# Nanobody variants against a CS domain-containing protein

Target, a CS domain-containing protein from Schistosomatidae: MAYSSRDDNSVVPNYALDTSLATNKLRITIQIHGLKSSTILEFHKKLIPKLYKKASNGEIVFHLSNDGFLFEFHGLDTLKDCNYRLHVNKLPGTLDNKRSQLIVREDAVEIILIKIDDSSWSSVLSEGLHIIENEKK

Starting nanobody binder, numbered sequentially: QLQLVESGGGLVQAGGSLRLSCTASGSTQDDGWFRQGPGKEREFVAVIWQEEKETWYVDSVKGRFTISRDNAKNTLYLQMNSLKSEDTAVYYCAASVSSKTQAEHYWGKGTRVTVSS

Computed backbone of the complex, before any changes:
Amino acid sequence: MAYSSRDDNSVVPNYALDTSLATNKLRITIQIHGLKSSTILEFHKKLIPKLYKKASNGEIVFHLSNDGFLFEFHGLDTLKDCNYRLHVNKLPGTLDNKRSQLIVREDAVEIILIKIDDSSWSSVLSEGLHIIENEKK
Amino acid sequence: QLQLVESGGGLVQAGGSLRLSCTASGSTQDDGWFRQGPGKEREFVAVIWQEEKETWYVDSVKGRFTISRDNAKNTLYLQMNSLKSEDTAVYYCAASVSSKTQAEHYWGKGTRVTVSS
């Protein structure tokens, strides 16, 4: 049986790093030109309503670990050939999984990483992200 | 372990104004006000979503109430104008630390607002 993995076509996206929001906050912006979103308002009678954007022409995988994350984008429709993978480890310090999140925006996603402690992200700015590459066949 | 403390409640005549405050012991992401009137269930009043820079209100207070936040003081406000007797309630501050749907919610103990005719 011949098998061809679609993961062979995933590429590391271009990204920008920003630490100006707060001492323990790192924002990673990944441009996805043509990314579209739907605004979701989830009303809960007894809880704070939630407002967020969900990608409408692609599927996003986002998993946090203590010292890194996995981000994947699998384009649909107009973005069907747009496939990204950003797999990062060795971040300095322990991530706060409750506060760290991914936010969908027009033409981009933002990954907000927050540390449990108040230590700086400055080493990431100077050294960049430690990216784990997929092993190819 | 986030703590929320409301203040600013009191007795006011119909048509008057009050400003409620809620001070948090740490940073929050989504903040809201709820209220519970006599013999009623707690109901949503207003929310502010910091990352989205948006607010939303229950219809009965729209145009009369304004939610706002001072991030430097970790303090949430509710400006209540043109108060009506039906606004009489215990007002509760609510917060979450992220916009995730499963984020923990934290509540204050409430502050009483009584609007007399």

All structures and binding outcomes here are computed predictions, not measurements.

## Design 1

Binder Trp49 lies against target Leu41, Pro49, Lys50 and Leu51 and hydrogen-bonds to Pro49's backbone. Does glutamine in place of Trp49 make the binder stick better?

Result: No, predicted binding is far worse, with no reliable placement. Glutamine probably cannot cover this largely nonpolar patch. The starting nanobody remains the baseline.

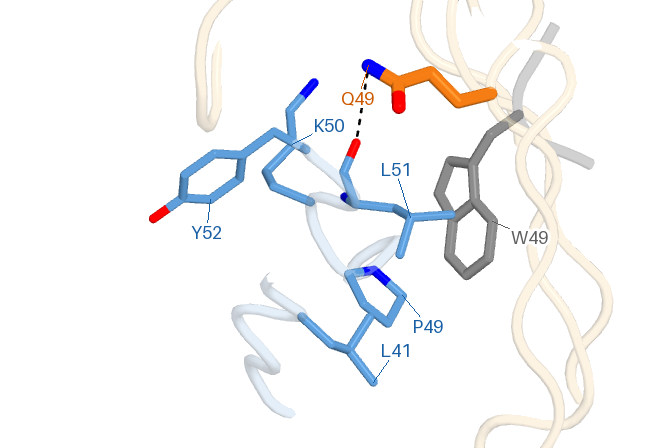
Glutamine (orange) in place of Trp49 (gray), with target Leu41, Pro49 and Leu51 (blue). The close-ups each come from a single predicted structure, whose polar contacts are dashed; the text goes by what most predictions agree on, which may be fewer bonds.

## Design 2

Binder Ser27 grazes target Arg99, Glu54 contacts target Leu51, and Ser96 brushes target Ile48 and Lys50. Do glycine, isoleucine and tyrosine in their respective places favor binding?

Result: They strongly disfavor predicted binding. No dependable complex emerges, and no individual mutation can be blamed.

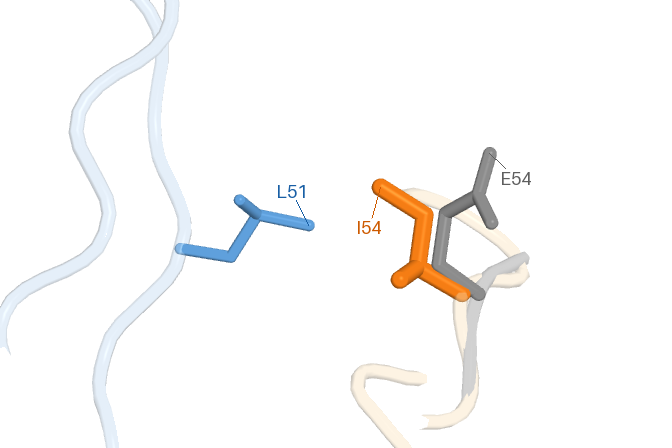
Isoleucine in place of Glu54, overlaid on the baseline pose, with target Leu51.

## Design 3

Is the binder stronger with arginine in place of Trp49, whose ring covers the target patch around Pro49?

Result: No, it is predicted to be weaker, its placement uncertain. Length alone seemingly cannot replace an aromatic surface.

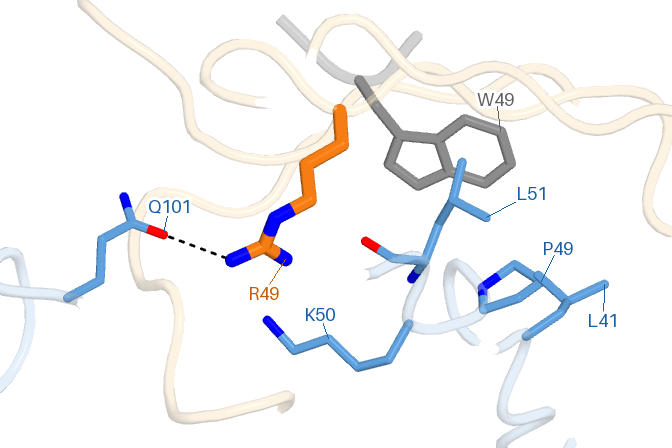
Arginine in place of Trp49, with target Leu41, Pro49 and Lys50.

## Design 4

Binder Ser99 only skims target Lys50 and Gln101. Would alanine in place of Ser99 strengthen the grip?

Result: Yes, the modeled grip strengthens, and this becomes the baseline. Alanine rests against target Gln101, while its backbone hydrogen-bonds to target Lys50 and Lys98. Dropping the hydroxyl may let the loop settle closer.

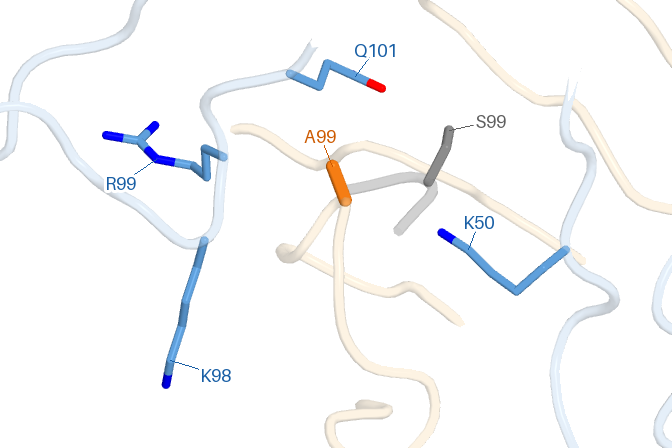
Alanine in place of Ser99, with target Lys50, Lys98 and Gln101.

## Design 5

Binder Trp49 covers target Pro49, Glu51 salt-bridges target Lys25, and His105 contacts target Leu47 and Ile48. Do valine, glutamine and tryptophan in their respective places make a weaker or stronger partner?

Result: Much weaker, by prediction, with no settled position. Losing the Trp49 ring plausibly contributes.

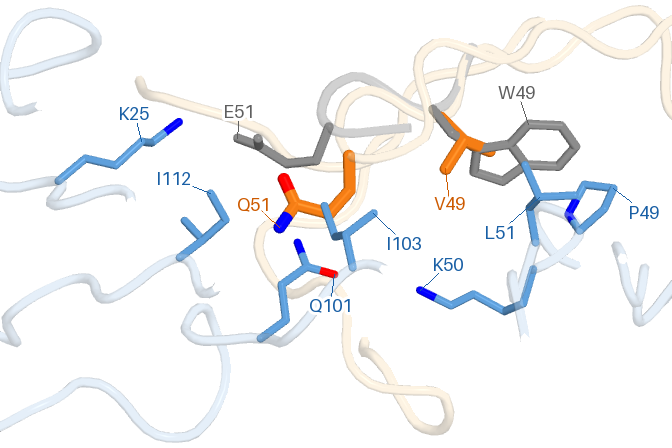
Valine and glutamine in place of Trp49 and Glu51, overlaid on the baseline pose, with target Lys25 and Pro49.

## Design 6

Binder Trp49 contacts target Leu51, Glu54 salt-bridges target Lys53, and Lys100 touches target Lys98. Would arginine, lysine and arginine in their respective places improve binding?

Result: No, computed binding is far worse, without a convincing complex. Added positive charge may clash with the target's lysines, compounding the ring's loss.

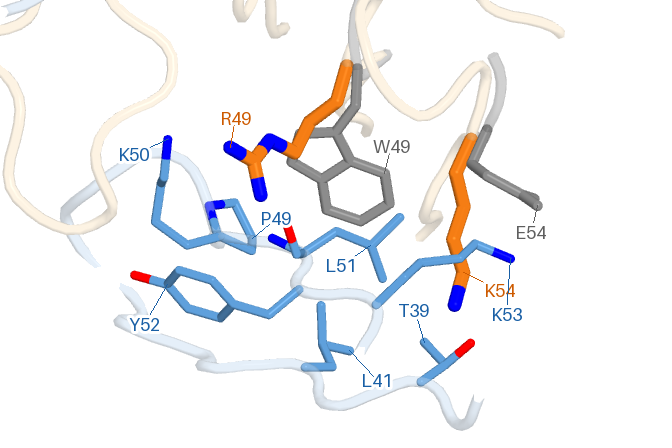
Arginine and lysine in place of Trp49 and Glu54, overlaid on the baseline pose, with target Leu51 and Lys53.

## Design 7

Binder Gln102 hydrogen-bonds to target His44 and leans on target Lys50. Does serine in place of Gln102 favor or disfavor binding?

Result: Neither, the prediction suggests, so glutamine stays. Serine contacts target Leu47 and hydrogen-bonds to target Ile48's backbone, perhaps offsetting lost hydrogen bonds, including those from binder Gln29 and Ser98.

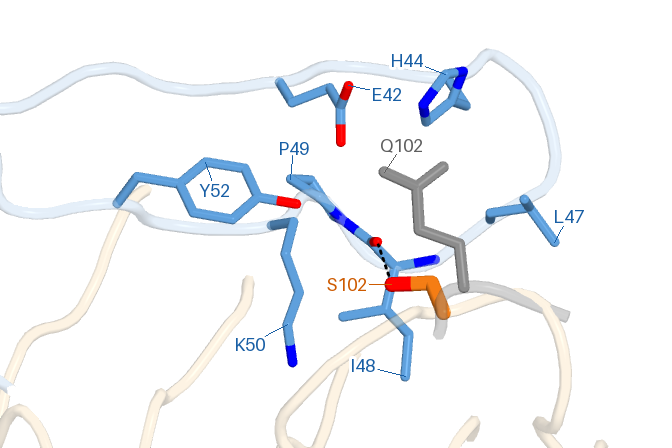
Serine in place of Gln102, with target His44, Leu47 and Ile48.

## Design 8

Binder Val47 meets target Ile48 and Pro49, while binder Ser98 and Lys100 contact target Lys98. Is the binder stronger with methionine in place of Val47 and tryptophan in place of both Ser98 and Lys100?

Result: No, it is predicted to be far weaker and lacks a reliable placement. The larger side chains may crowd the interface.

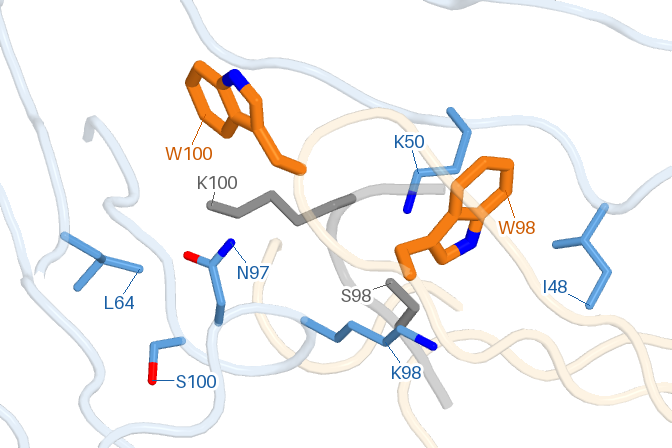
Tryptophans in place of Ser98 and Lys100, overlaid on the baseline pose, with target Lys50 and Lys98.

## Design 9

Would lysine in place of Trp49, which spans target Leu41, Pro49, Lys50 and Leu51, tighten the grip?

Result: No, the modeled grip weakens. Lysine retains only the Leu51 contact and loses the hydrogen bond to target Pro49, again suggesting that the broad ring matters.

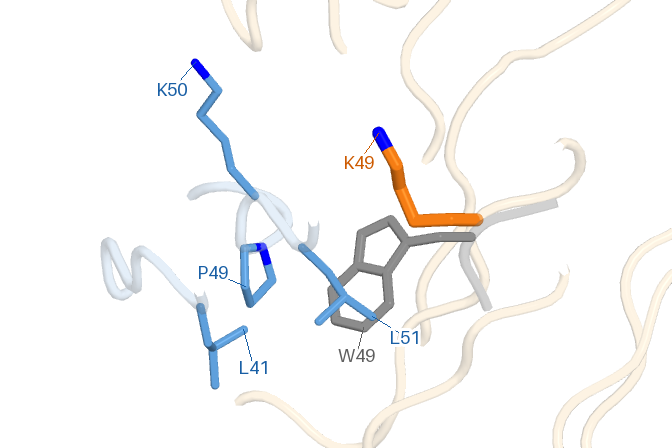
Lysine in place of Trp49, with target Leu41, Pro49 and Leu51.

## Design 10

Binder Ala94 sits against target Ile48. Does lysine in place of Ala94 make a weaker or stronger partner?

Result: Far weaker in the prediction, with no clear docking position. A long, charged side chain probably fits poorly where a methyl group meets isoleucine.

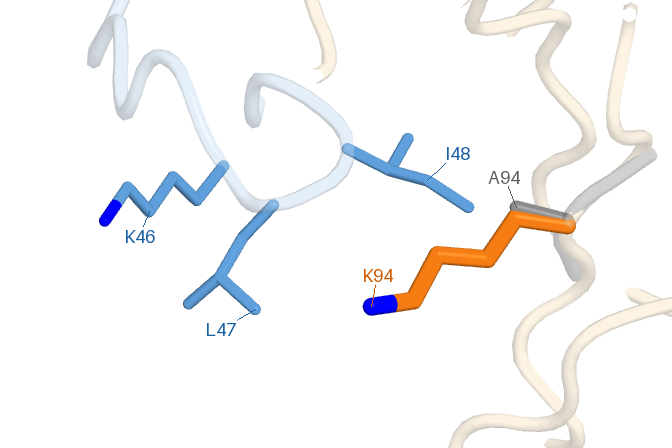
Lysine in place of Ala94, overlaid on the baseline pose, with target Lys46, Leu47 and Ile48.

## Design 11

Binder Asp30 forms a salt bridge with target Lys50. Does tryptophan in place of Asp30 help the binder stick?

Result: No, expected binding is much worse, and placement is uncertain. The lost charge pair, the added bulk or both could be responsible.

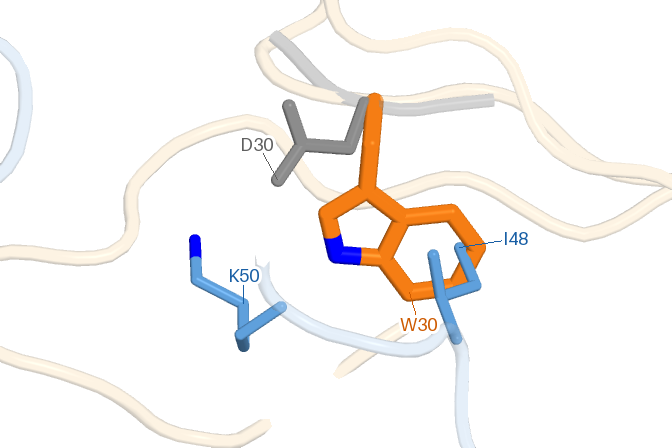
Tryptophan in place of Asp30, overlaid on the baseline pose, with target Ile48 and Lys50.

## Design 12

Binder Gly32 grazes target Ile48, Lys100 touches target Lys98, and His105 hydrogen-bonds to target Ile48's backbone. Do methionine, tyrosine and phenylalanine in their respective places favor binding?

Result: They heavily disfavor modeled binding, leaving no trustworthy arrangement. Phenylalanine cannot make histidine's hydrogen bond, though crowding by the other mutations may also matter.

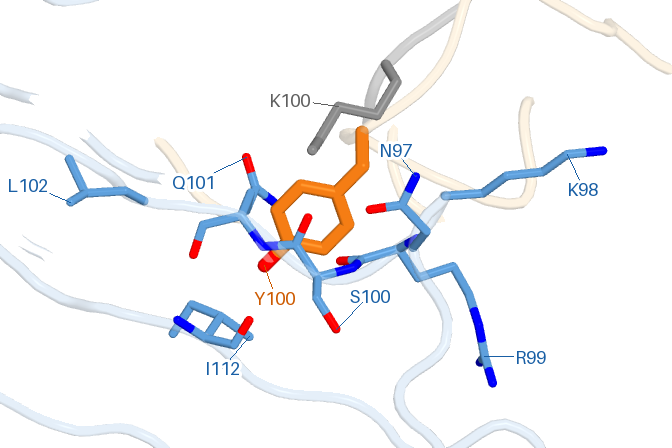
Tyrosine in place of Lys100, overlaid on the baseline pose, with target Asn97, Lys98 and Ser100.

## Design 13

Binder Glu51 salt-bridges target Lys25 and touches target Ile103, Thr55 makes no lasting contact, and Ser98 hydrogen-bonds to target Lys98's backbone. Is the binder stronger with asparagine, methionine and aspartate in their respective places?

Result: Yes, it is predicted to be stronger and becomes the baseline. Asparagine hydrogen-bonds to target Lys25 and Gln101 and touches target Ile112. Aspartate lies against target Lys98, while methionine remains unengaged. The new polar contacts and an acid near lysines may help, but their contributions cannot be separated.

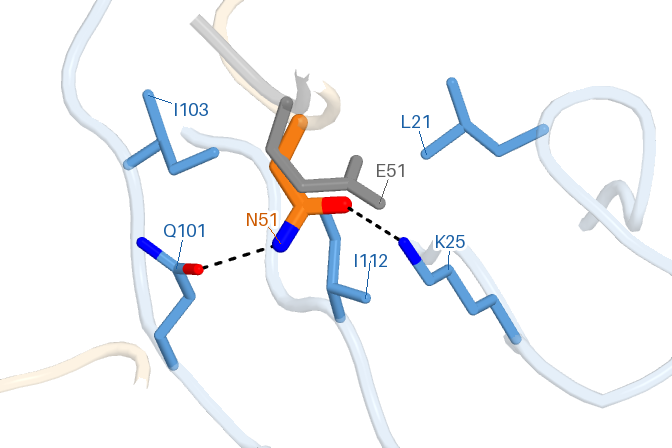
Asparagine in place of Glu51, with target Lys25, Gln101 and Ile112.

## Design 14

Binder Trp49 covers target Pro49, Asp98 meets target Lys98, and His105 rests on target Leu47 and Ile48. Would valine, glutamine and lysine in their respective places strengthen the grip?

Result: No, the computed grip weakens sharply, with no dependable complex. Removing both rings probably sacrifices nonpolar packing.

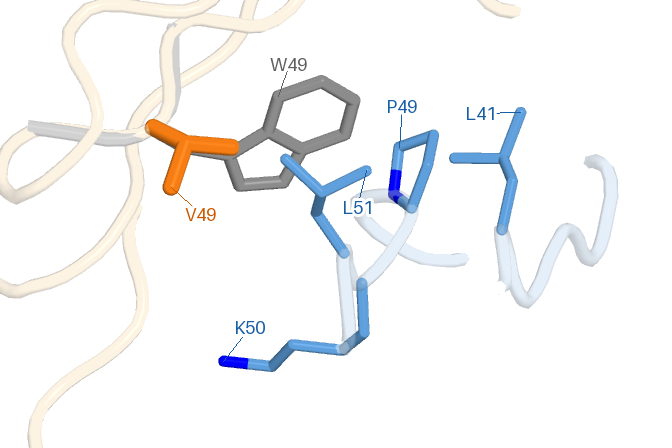
Valine in place of Trp49, overlaid on the baseline pose, with target Leu41, Pro49 and Leu51.

## Design 15

Binder Ser27 hydrogen-bonds to target Asp118. Does asparagine in place of Ser27 make a weaker or stronger partner?

Result: Apparently neither, by prediction, so the baseline stands. Asparagine also hydrogen-bonds to Asp118, which likely explains the tie.

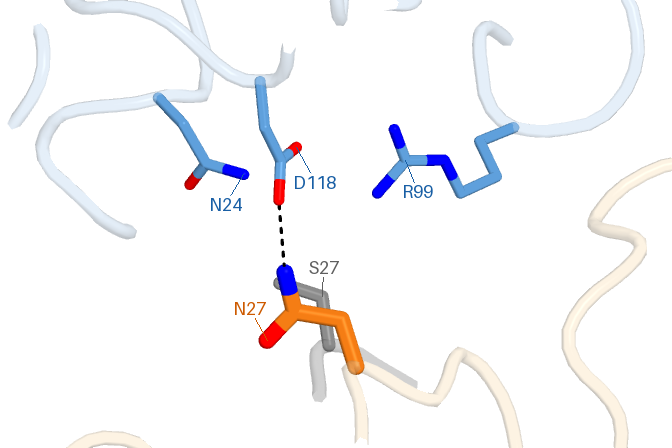
Asparagine in place of Ser27, with target Asn24, Arg99 and Asp118.

## Design 16

Binder Ser27 hydrogen-bonds to target Asp118, Asp30 pairs with target Lys50, and Asp98 contacts target Lys98. Do aspartate, glutamate and lysine in their respective places improve binding?

Result: No, predicted binding is far worse, and placement is unresolved. Like charges may repel near target Asp118 and Lys98, and the longer glutamate might disturb the salt bridge.

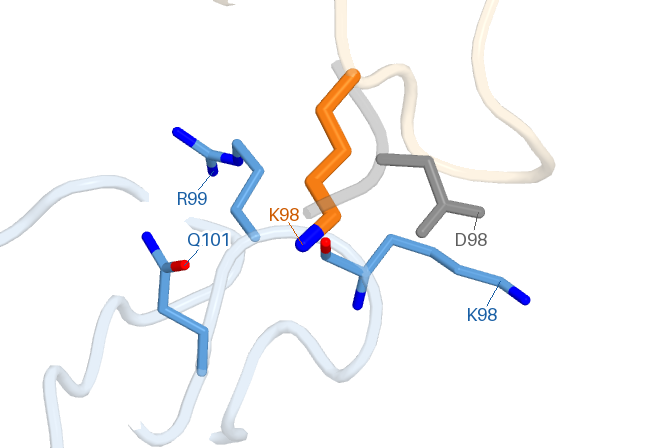
Lysine in place of Asp98, with target Lys98, Arg99 and Gln101.

## Design 17

Binder Ser27 hydrogen-bonds to target Asp118; Glu52 contacts target Leu51, Gln101 and Ile103; and Lys100 hydrogen-bonds to target Tyr52 and Asn97. Do methionine, aspartate and asparagine in their respective places favor binding?

Result: They favor predicted binding and are kept. Methionine lies along target Asn24, Lys25 and Arg99, while aspartate retains only target Leu51. Asparagine hydrogen-bonds to the backbone of target Asn97, Lys98 and Ser100. Together, these gains may outweigh the lost contacts.

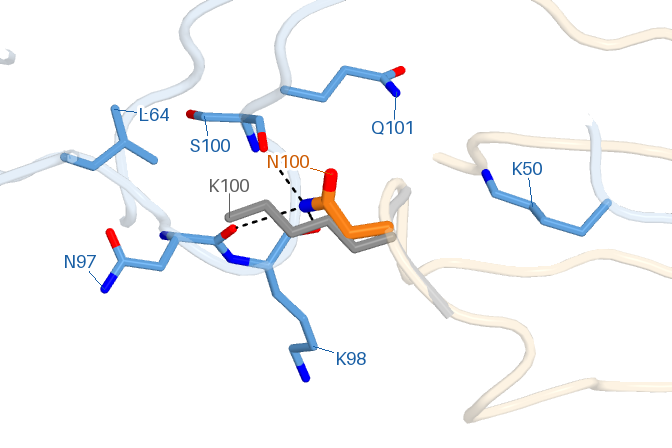
Asparagine in place of Lys100, with target Asn97, Lys98 and Ser100.

## What does this target want from a binder?

Design 17 ranks best, with far better predicted binding than the start. It carries Met27, Asn51, Asp52, Met55, Asp98, Ala99 and Asn100.

Its sequence: QLQLVESGGGLVQAGGSLRLSCTASGMTQDDGWFRQGPGKEREFVAVIWQNDKEMWYVDSVKGRFTISRDNAKNTLYLQMNSLKSEDTAVYYCAASVDANTQAEHYWGKGTRVTVSS

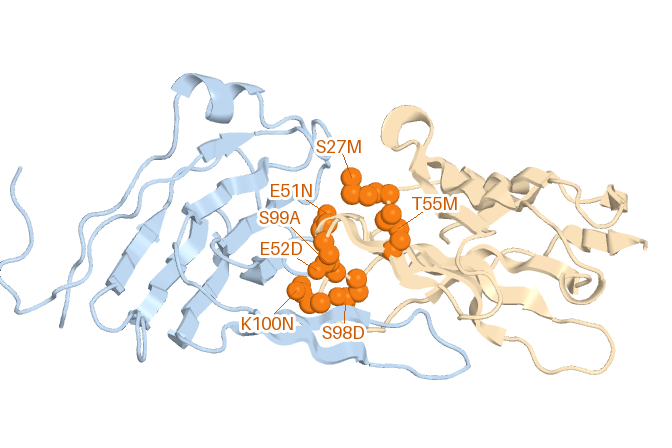
The final complex, with the target pale blue, the binder pale orange and side chains differing from the start as orange spheres.

The predictions favor covering the target's nonpolar Leu41, Phe43, Leu47, Ile48, Pro49 and Leu51 with rings and compact side chains: binder Phe34, Phe44, Val47, Trp49, Trp56, Ala94 and His105. The evidence is strongest for Trp49, where every replacement tried fares worse.

Around this patch, the models pair binder Asp30, Glu54 and Glu104 with target Lys50, Lys53 and Lys98. They favor a small alanine at binder position 99. Hydrogen-bonding Asn51 and Asn100, acidic Asp98 and nonpolar Met27 also appear to suit the binder, though each is tested only in combination.

The predictions argue against removing the binder's Trp49 ring, putting a long, charged residue at Ala94 or trading Asp30 for bulk. More tentatively, they disfavor large aromatics at binder positions 98 and 100, and added positive charge facing the target's lysines.